Interviewer: How does a small protein grip a site where oily side chains lie among arginines and polar backbone groups? The target is a bacterial nuclear transport factor 2 family protein, and the binder a 73-residue minibinder.

Target sequence: MRAIRILAAALCVWAVAAPTTAQNQSAEAQAVLAVEDAYVAAELSRDELALRRIVDDQFALNRNDGTTVGKEAFVASILRLNMVGQTISERTVLVQGDVAVVFATTELRFASDTAEPTVSRLRYTATYRNRGGAWRMLALHMSARS

Starting binder: MSEENEAIVLKAEKGKNKYIARAYQESDDVVVIRLVIDRDGKKSTKIYKYKSDNLALAVFDFMPEFDDIVDND

The two are predicted to dock like this:
Amino acid sequence: MRAIRILAAALCVWAVAAPTTAQNQSAEAQAVLAVEDAYVAAELSRDELALRRIVDDQFALNRNDGTTVGKEAFVASILRLNMVGQTISERTVLVQGDVAVVFATTELRFASDTAEPTVSRLRYTATYRNRGGAWRMLALHMSARS
Amino acid sequence: MSEENEAIVLKAEKGKNKYIARAYQESDDVVVIRLVIDRDGKKSTKIYKYKSDNLALAVFDFMPEFDDIVDND
Repeated sequence: MRAIRILAAALCVWAVAAPTTAQNQSAEAQAVLAVEDAYVAAELSRDELALRRIVDDQFALNRNDGTTVGKEAFVASILRLNMVGQTISERTVLVQGDVAVVFATTELRFASDTAEPTVSRLRYTATYRNRGGAWRMLALHMSARS
Repeated sequence: MSEENEAIVLKAEKGKNKYIARAYQESDDVVVIRLVIDRDGKKSTKIYKYKSDNLALAVFDFMPEFDDIVDND
């Protein structure tokens, strides 16, 4: 007459898993957007070292004329522009593992011979890849803002 | 929109050569890019036209041509 029943209910683990996944994606999205903000700052200051750090070695600009442009040509071109401002709006980010995609509108401002800057507005898709804990811009496509 | 005030500029130097391209919206769907090349005091001008309703987008399409001109001059 010995009946010892130990029902060890595993109280343990359930509460931890789901919030961690959601927080990781939010934190990764914030990290990607911070890298994009650093990219914009580097464009405006013509900081070649920062541009080369942020732009992935396998980078491609997908142009509207049906061609692609690599990292070296893209960085050289950016350094040659008279850009003085950029305002990003309608920005969303999708993160999937080590890849992220940003969709946004950008208003580009360029120095002018007069008091008013030249303004042009684009939409863009920018793809980022995480390598070794660093997000870098892997691809860019731009289209007219309508 | 003031046409005189709306230009995007690309600038480069290589040796004694200076390259300035000014892009402006000529009409609703044409962008014109005027490239002036100063080769050690001798100037030349080349005109490019793009069918585009977006000034910056036309400039981004032109940039590899500009870079090729500079790098291969």

Designer: It has to cover the nonpolar surface while finding partners for the polar groups. All structures and outcomes here are model predictions, untested by experiment. Each step mutates the reference, meaning the best design so far, and is compared with it.

Interviewer: What does A56P do in the binder's first helix?

Designer: It ranks lower. A56 touches the target's L122 and hydrogen-bonds through its backbone to the target's S120. With proline, the model cannot place the binder reliably. Proline lacks an amide hydrogen and restricts the backbone, which may disrupt that bond.

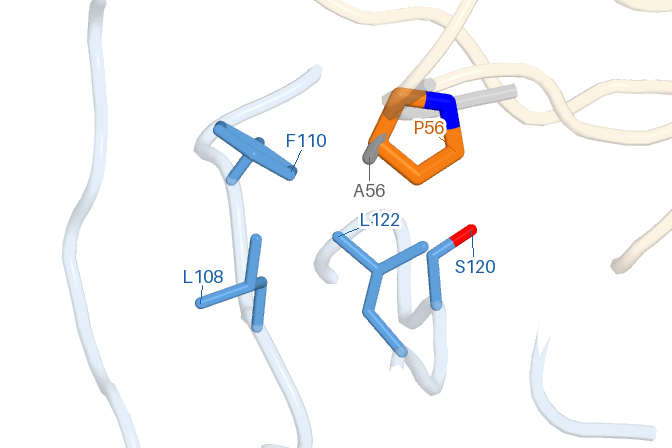
A56P beside target L108, F110, S120 and L122, with the old side chain gray, the new one orange and target residues blue. Throughout, dashed lines are the polar contacts of just the one model drawn; only those that persist from model to model count as bonds in the text.

Interviewer: And A56I?

Designer: The predicted effect is negative. Isoleucine reaches the target's L108 and F110, but its backbone bond to S120 disappears, as does the bond from binder N54 to that serine. Extra bulk probably displaces this polar anchor.

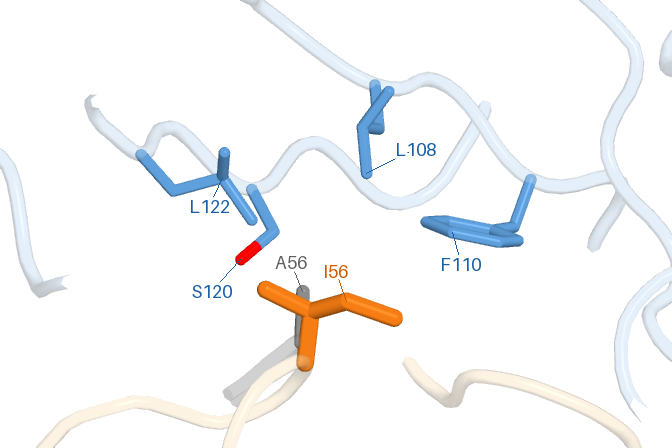
A56I beside target L108, F110, S120 and L122.

Interviewer: Next door, L57A?

Designer: The modelled interaction gets weaker. Leucine lies against the target's N64, L122, M142, S143 and A144, whereas alanine only grazes N64 and L122. It seems too short to cover this surface.

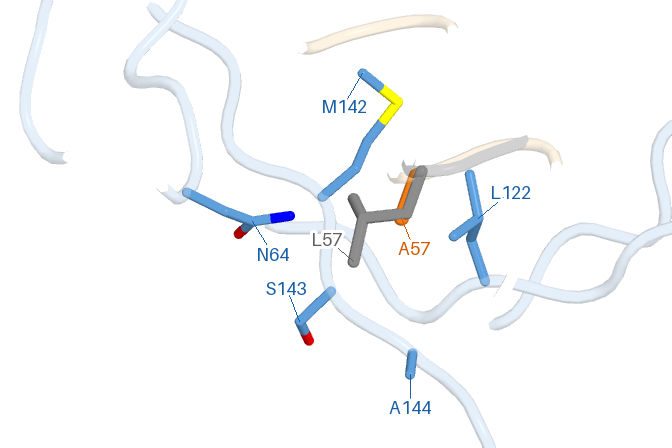
L57A with target N64, L122, M142, S143 and A144.

Interviewer: Further along the helix, what about F66Q?

Designer: The rank is about the same. Glutamine rests against the target's R80, as phenylalanine does. Binder D71 loses its salt bridge to R80 while binder D61 gains a hydrogen bond to the backbone of target N64, so gains may offset losses.

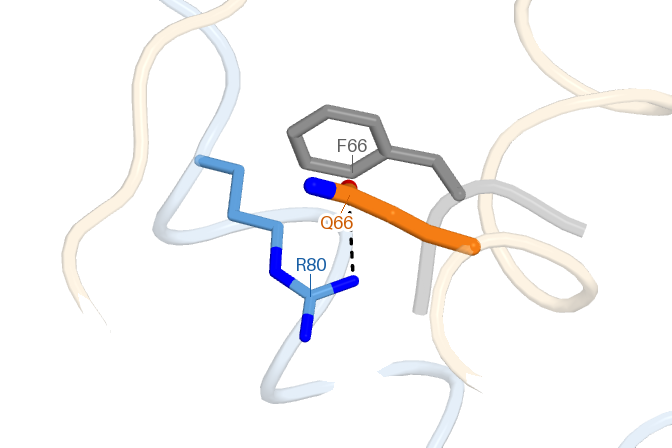
F66Q beside target R80.

Interviewer: What happens with N5E, in the binder's opening loop?

Designer: The predicted effect is neutral. A backbone hydrogen bond to the target's T118 gives way to contact with its T114, suggesting that this bond is dispensable.

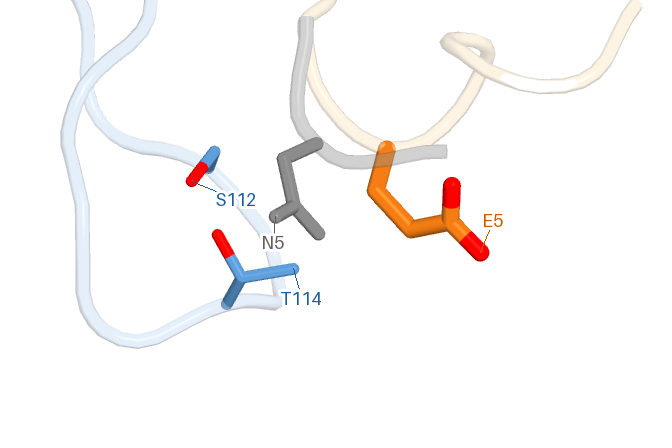
N5E near target S112 and T114.

Interviewer: And D53E, in the loop before the first helix?

Designer: Binding is about as likely, by the model. Both acids merely brush the target's A144, so the extra length finds little to engage.

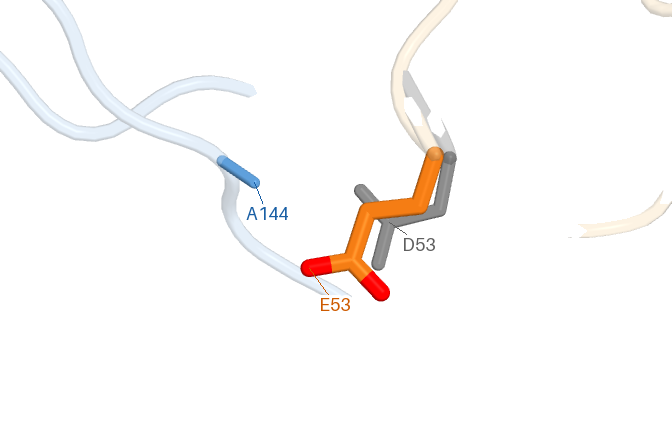
D53E near target A144.

Interviewer: How does A7G fare in the binder's first strand?

Designer: It ranks level with the reference. Glycine keeps the backbone hydrogen bond to the target's T118, and alanine's methyl group apparently contributes little.

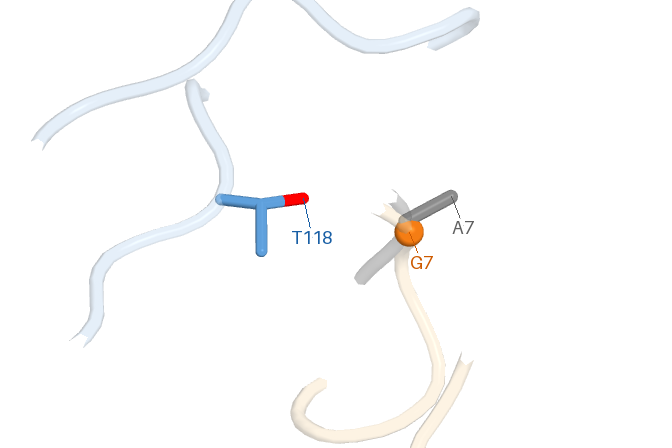
A7G beside target T118.

Interviewer: Back in the helix, F66I?

Designer: Predicted stability hardly changes. Isoleucine only skims the target's R80, and binder L10, V70 and D71 lose their contacts with it too. The contacts don't explain why this costs so little. The starting design remains the reference.

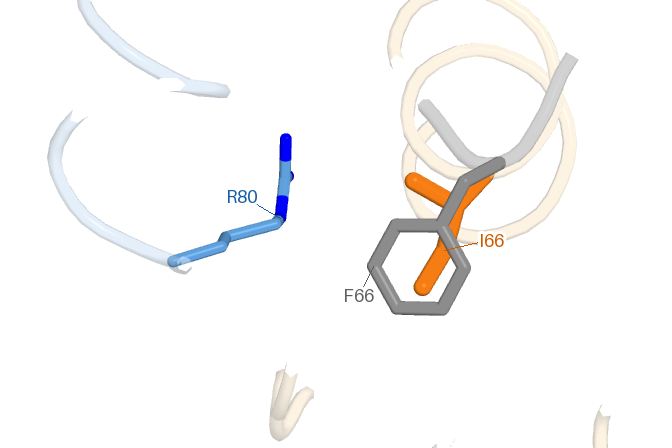
F66I beside target R80.

Interviewer: What about A7V?

Designer: It ranks far higher and becomes the reference. Valine keeps the backbone bond to the target's T118, but the strand around it changes partners. Binder I8 now meets T118, and binder V9 pairs with the backbone of target A111 and touches S112. Backbone pairings with the target's N82 and R80 are lost. Branching close to the backbone suits a strand, so valine may settle this segment against the target in a way alanine and glycine cannot.

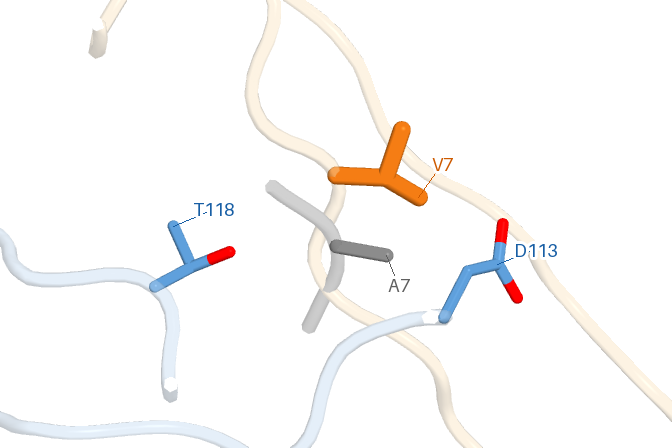
A7V near target D113 and T118.

Interviewer: With V7 in place, what does F66I do?

Designer: It is predicted to destabilize the complex. Phenylalanine leans on the target's R80, while isoleucine now has no lasting contact with the target. That contact may matter more once the strand has lost its pairing with R80. A mutation tolerated in one background can be costly in another.

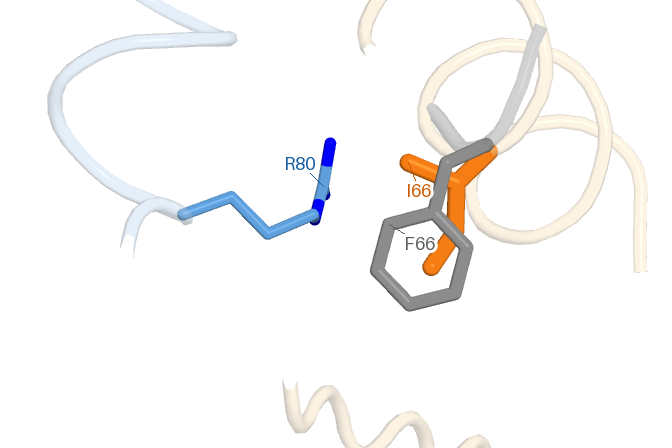
F66I and target R80 in the V7 background.

Interviewer: And F60V, within the same helix?

Designer: The binder is less likely to bind, by the model. Phenylalanine spans the target's L81, L108, F110, L122 and M142, and valine reaches only M142. A small side chain presumably leaves this hydrophobic patch underfilled.

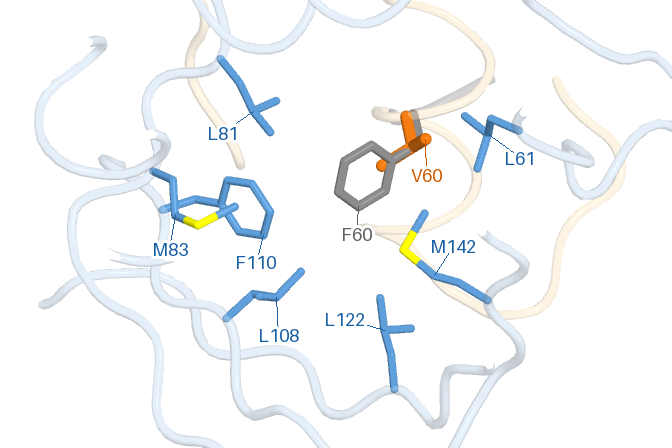
F60V among target L81, L108, F110, L122 and M142.

Interviewer: What comes of N54W, just before the helix?

Designer: The modelled interaction gets much weaker. Tryptophan still hydrogen-bonds to the target's S120 and adds contact with L122 and S143, but loses asparagine's bond to the R121 backbone. Binder V9 also separates from target A111, S112 and D113. The large ring may shift the binder enough to undo the strand arrangement that came with valine.

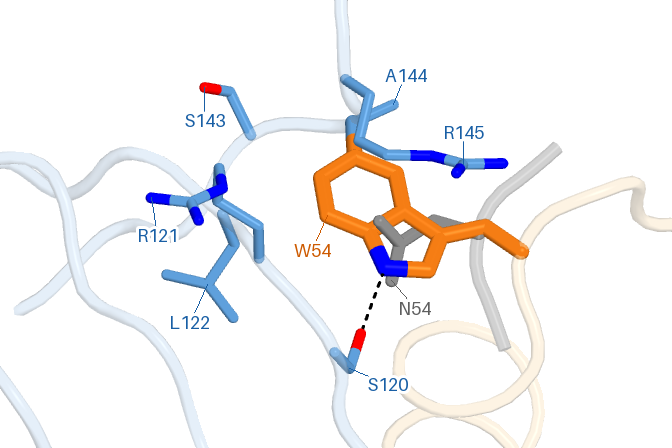
N54W beside target S120, R121, L122, S143 and A144.

Interviewer: On the first strand, L10Y?

Designer: The predicted effect is positive, so this joins A7V in the reference. Leucine touches the target's L81, and tyrosine reaches R80 as well, plausibly because an aromatic face sits well against arginine. Binder V7 trades its backbone bond to target T118 for contact with F110, A111 and S112, while binder I8 leaves F110 and T118. The benefit may therefore involve the whole strand.

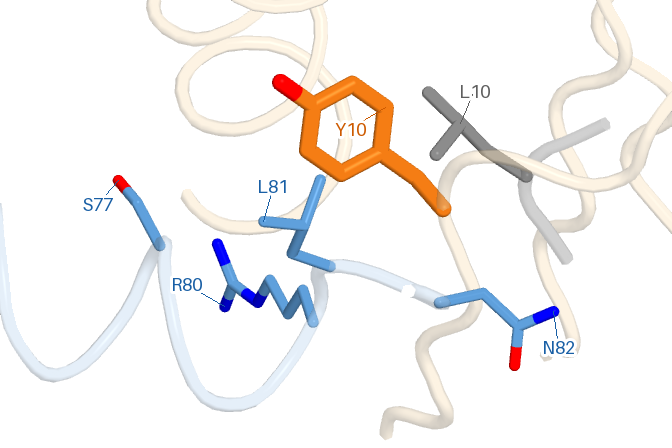
L10Y beside target S77, R80, L81 and N82.

Interviewer: What does L57E do?

Designer: It ranks about equally, and the reference stays. Leucine's contacts with the target's L122 and S143 are exchanged for one with A144. Given the alanine result, length may matter more than oiliness here, although leucine also covers less of the target in this background.

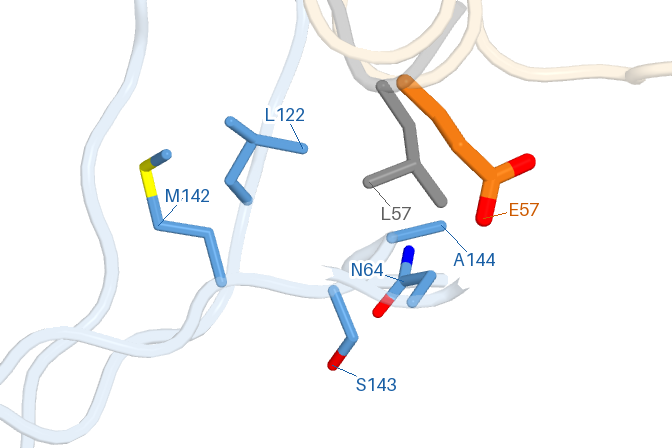
L57E with target N64, L122, M142, S143 and A144.

Interviewer: And E6L, just ahead of the first strand?

Designer: It is predicted to destabilize the complex greatly. E6 makes a backbone hydrogen bond to the target's S112, whereas leucine loses it and only brushes T114, E116, P117 and T118. Binder V7 also loses its side-chain contacts with target F110, A111 and T118. Since the missing bond belongs to the backbone, the likely cause is a repositioned segment, perhaps because leucine suits this polar loop poorly.

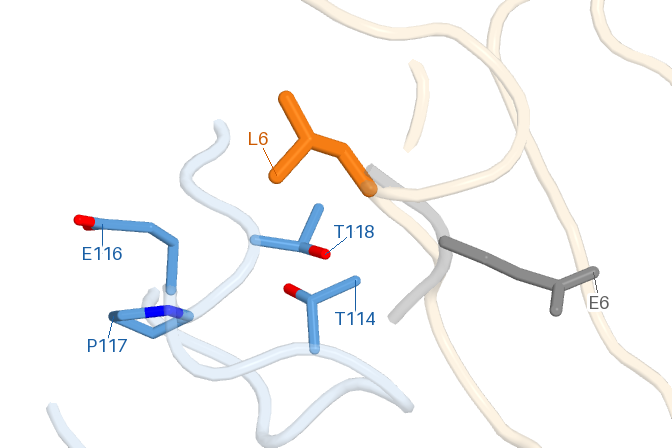
E6L near target T114, E116, P117 and T118.

Interviewer: What about Y24R, on the binder's second strand?

Designer: The modelled interaction is essentially unchanged. Neither side chain stays in contact with the target, so the new charge has no evident partner there.

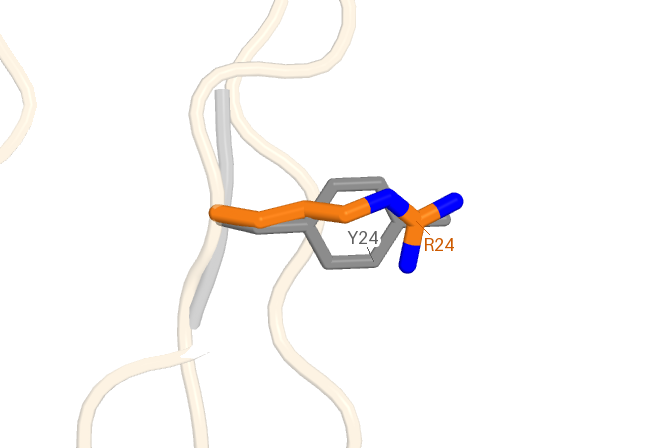
Y24R, with no target residue close enough to draw.

Interviewer: And V36T, on the third strand?

Designer: The rank holds steady. Threonine resembles valine in shape, and neither makes sustained contact with the target.

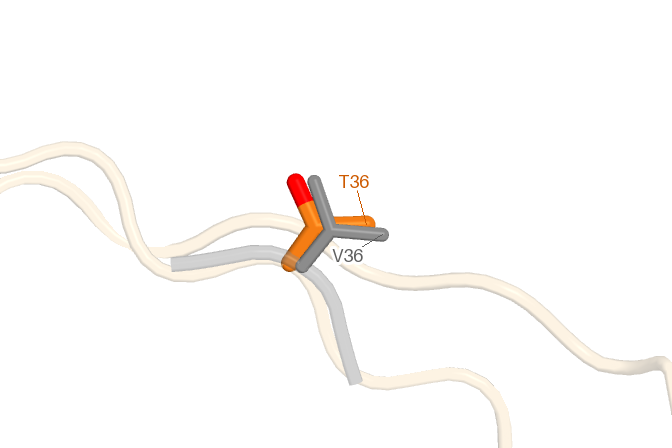
V36T, with no target residue near enough to show.

Interviewer: Which design comes out best overall?

Designer: A7V+L10Y, which ranks far above the start and has a confidently predicted interface.

Final binder: MSEENEVIVYKAEKGKNKYIARAYQESDDVVVIRLVIDRDGKKSTKIYKYKSDNLALAVFDFMPEFDDIVDND

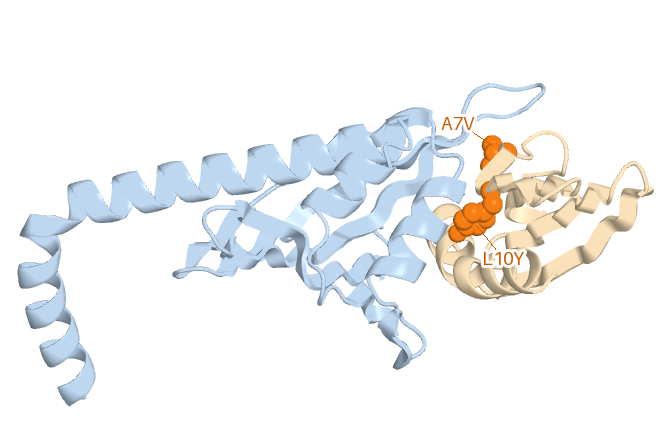
The whole final complex, with the target pale blue, the binder pale orange and the side chains that differ from the start as orange spheres.

Interviewer: So what does this target want from a binder?

Designer: The predictions favor a strand and a helix working together. On the binder's strand, they favor valine at 7 against the target's F110, A111 and S112, and tyrosine at 10 against R80 and L81. Binder I8, V9 and K11 pair backbones with target A111, N82 and R80 respectively.

On the binder's helix, they favor a large hydrophobic side chain at 60, alanine at 56 and something longer than alanine at 57. Binder N54 and the A56 backbone anchor this end to the target's S120. At the other end, binder F66 covers target R80, and binder D67 and D71 form salt bridges with it, though those acids are never mutated.

The predictions argue against leucine replacing glutamate at binder position 6, tryptophan at 54, proline or isoleucine at 56, shrinking 57 or 60, and isoleucine at 66 once V7 is present. Extra nonpolar contact is a poor bargain here when it displaces the hydrogen bonds that position the binder.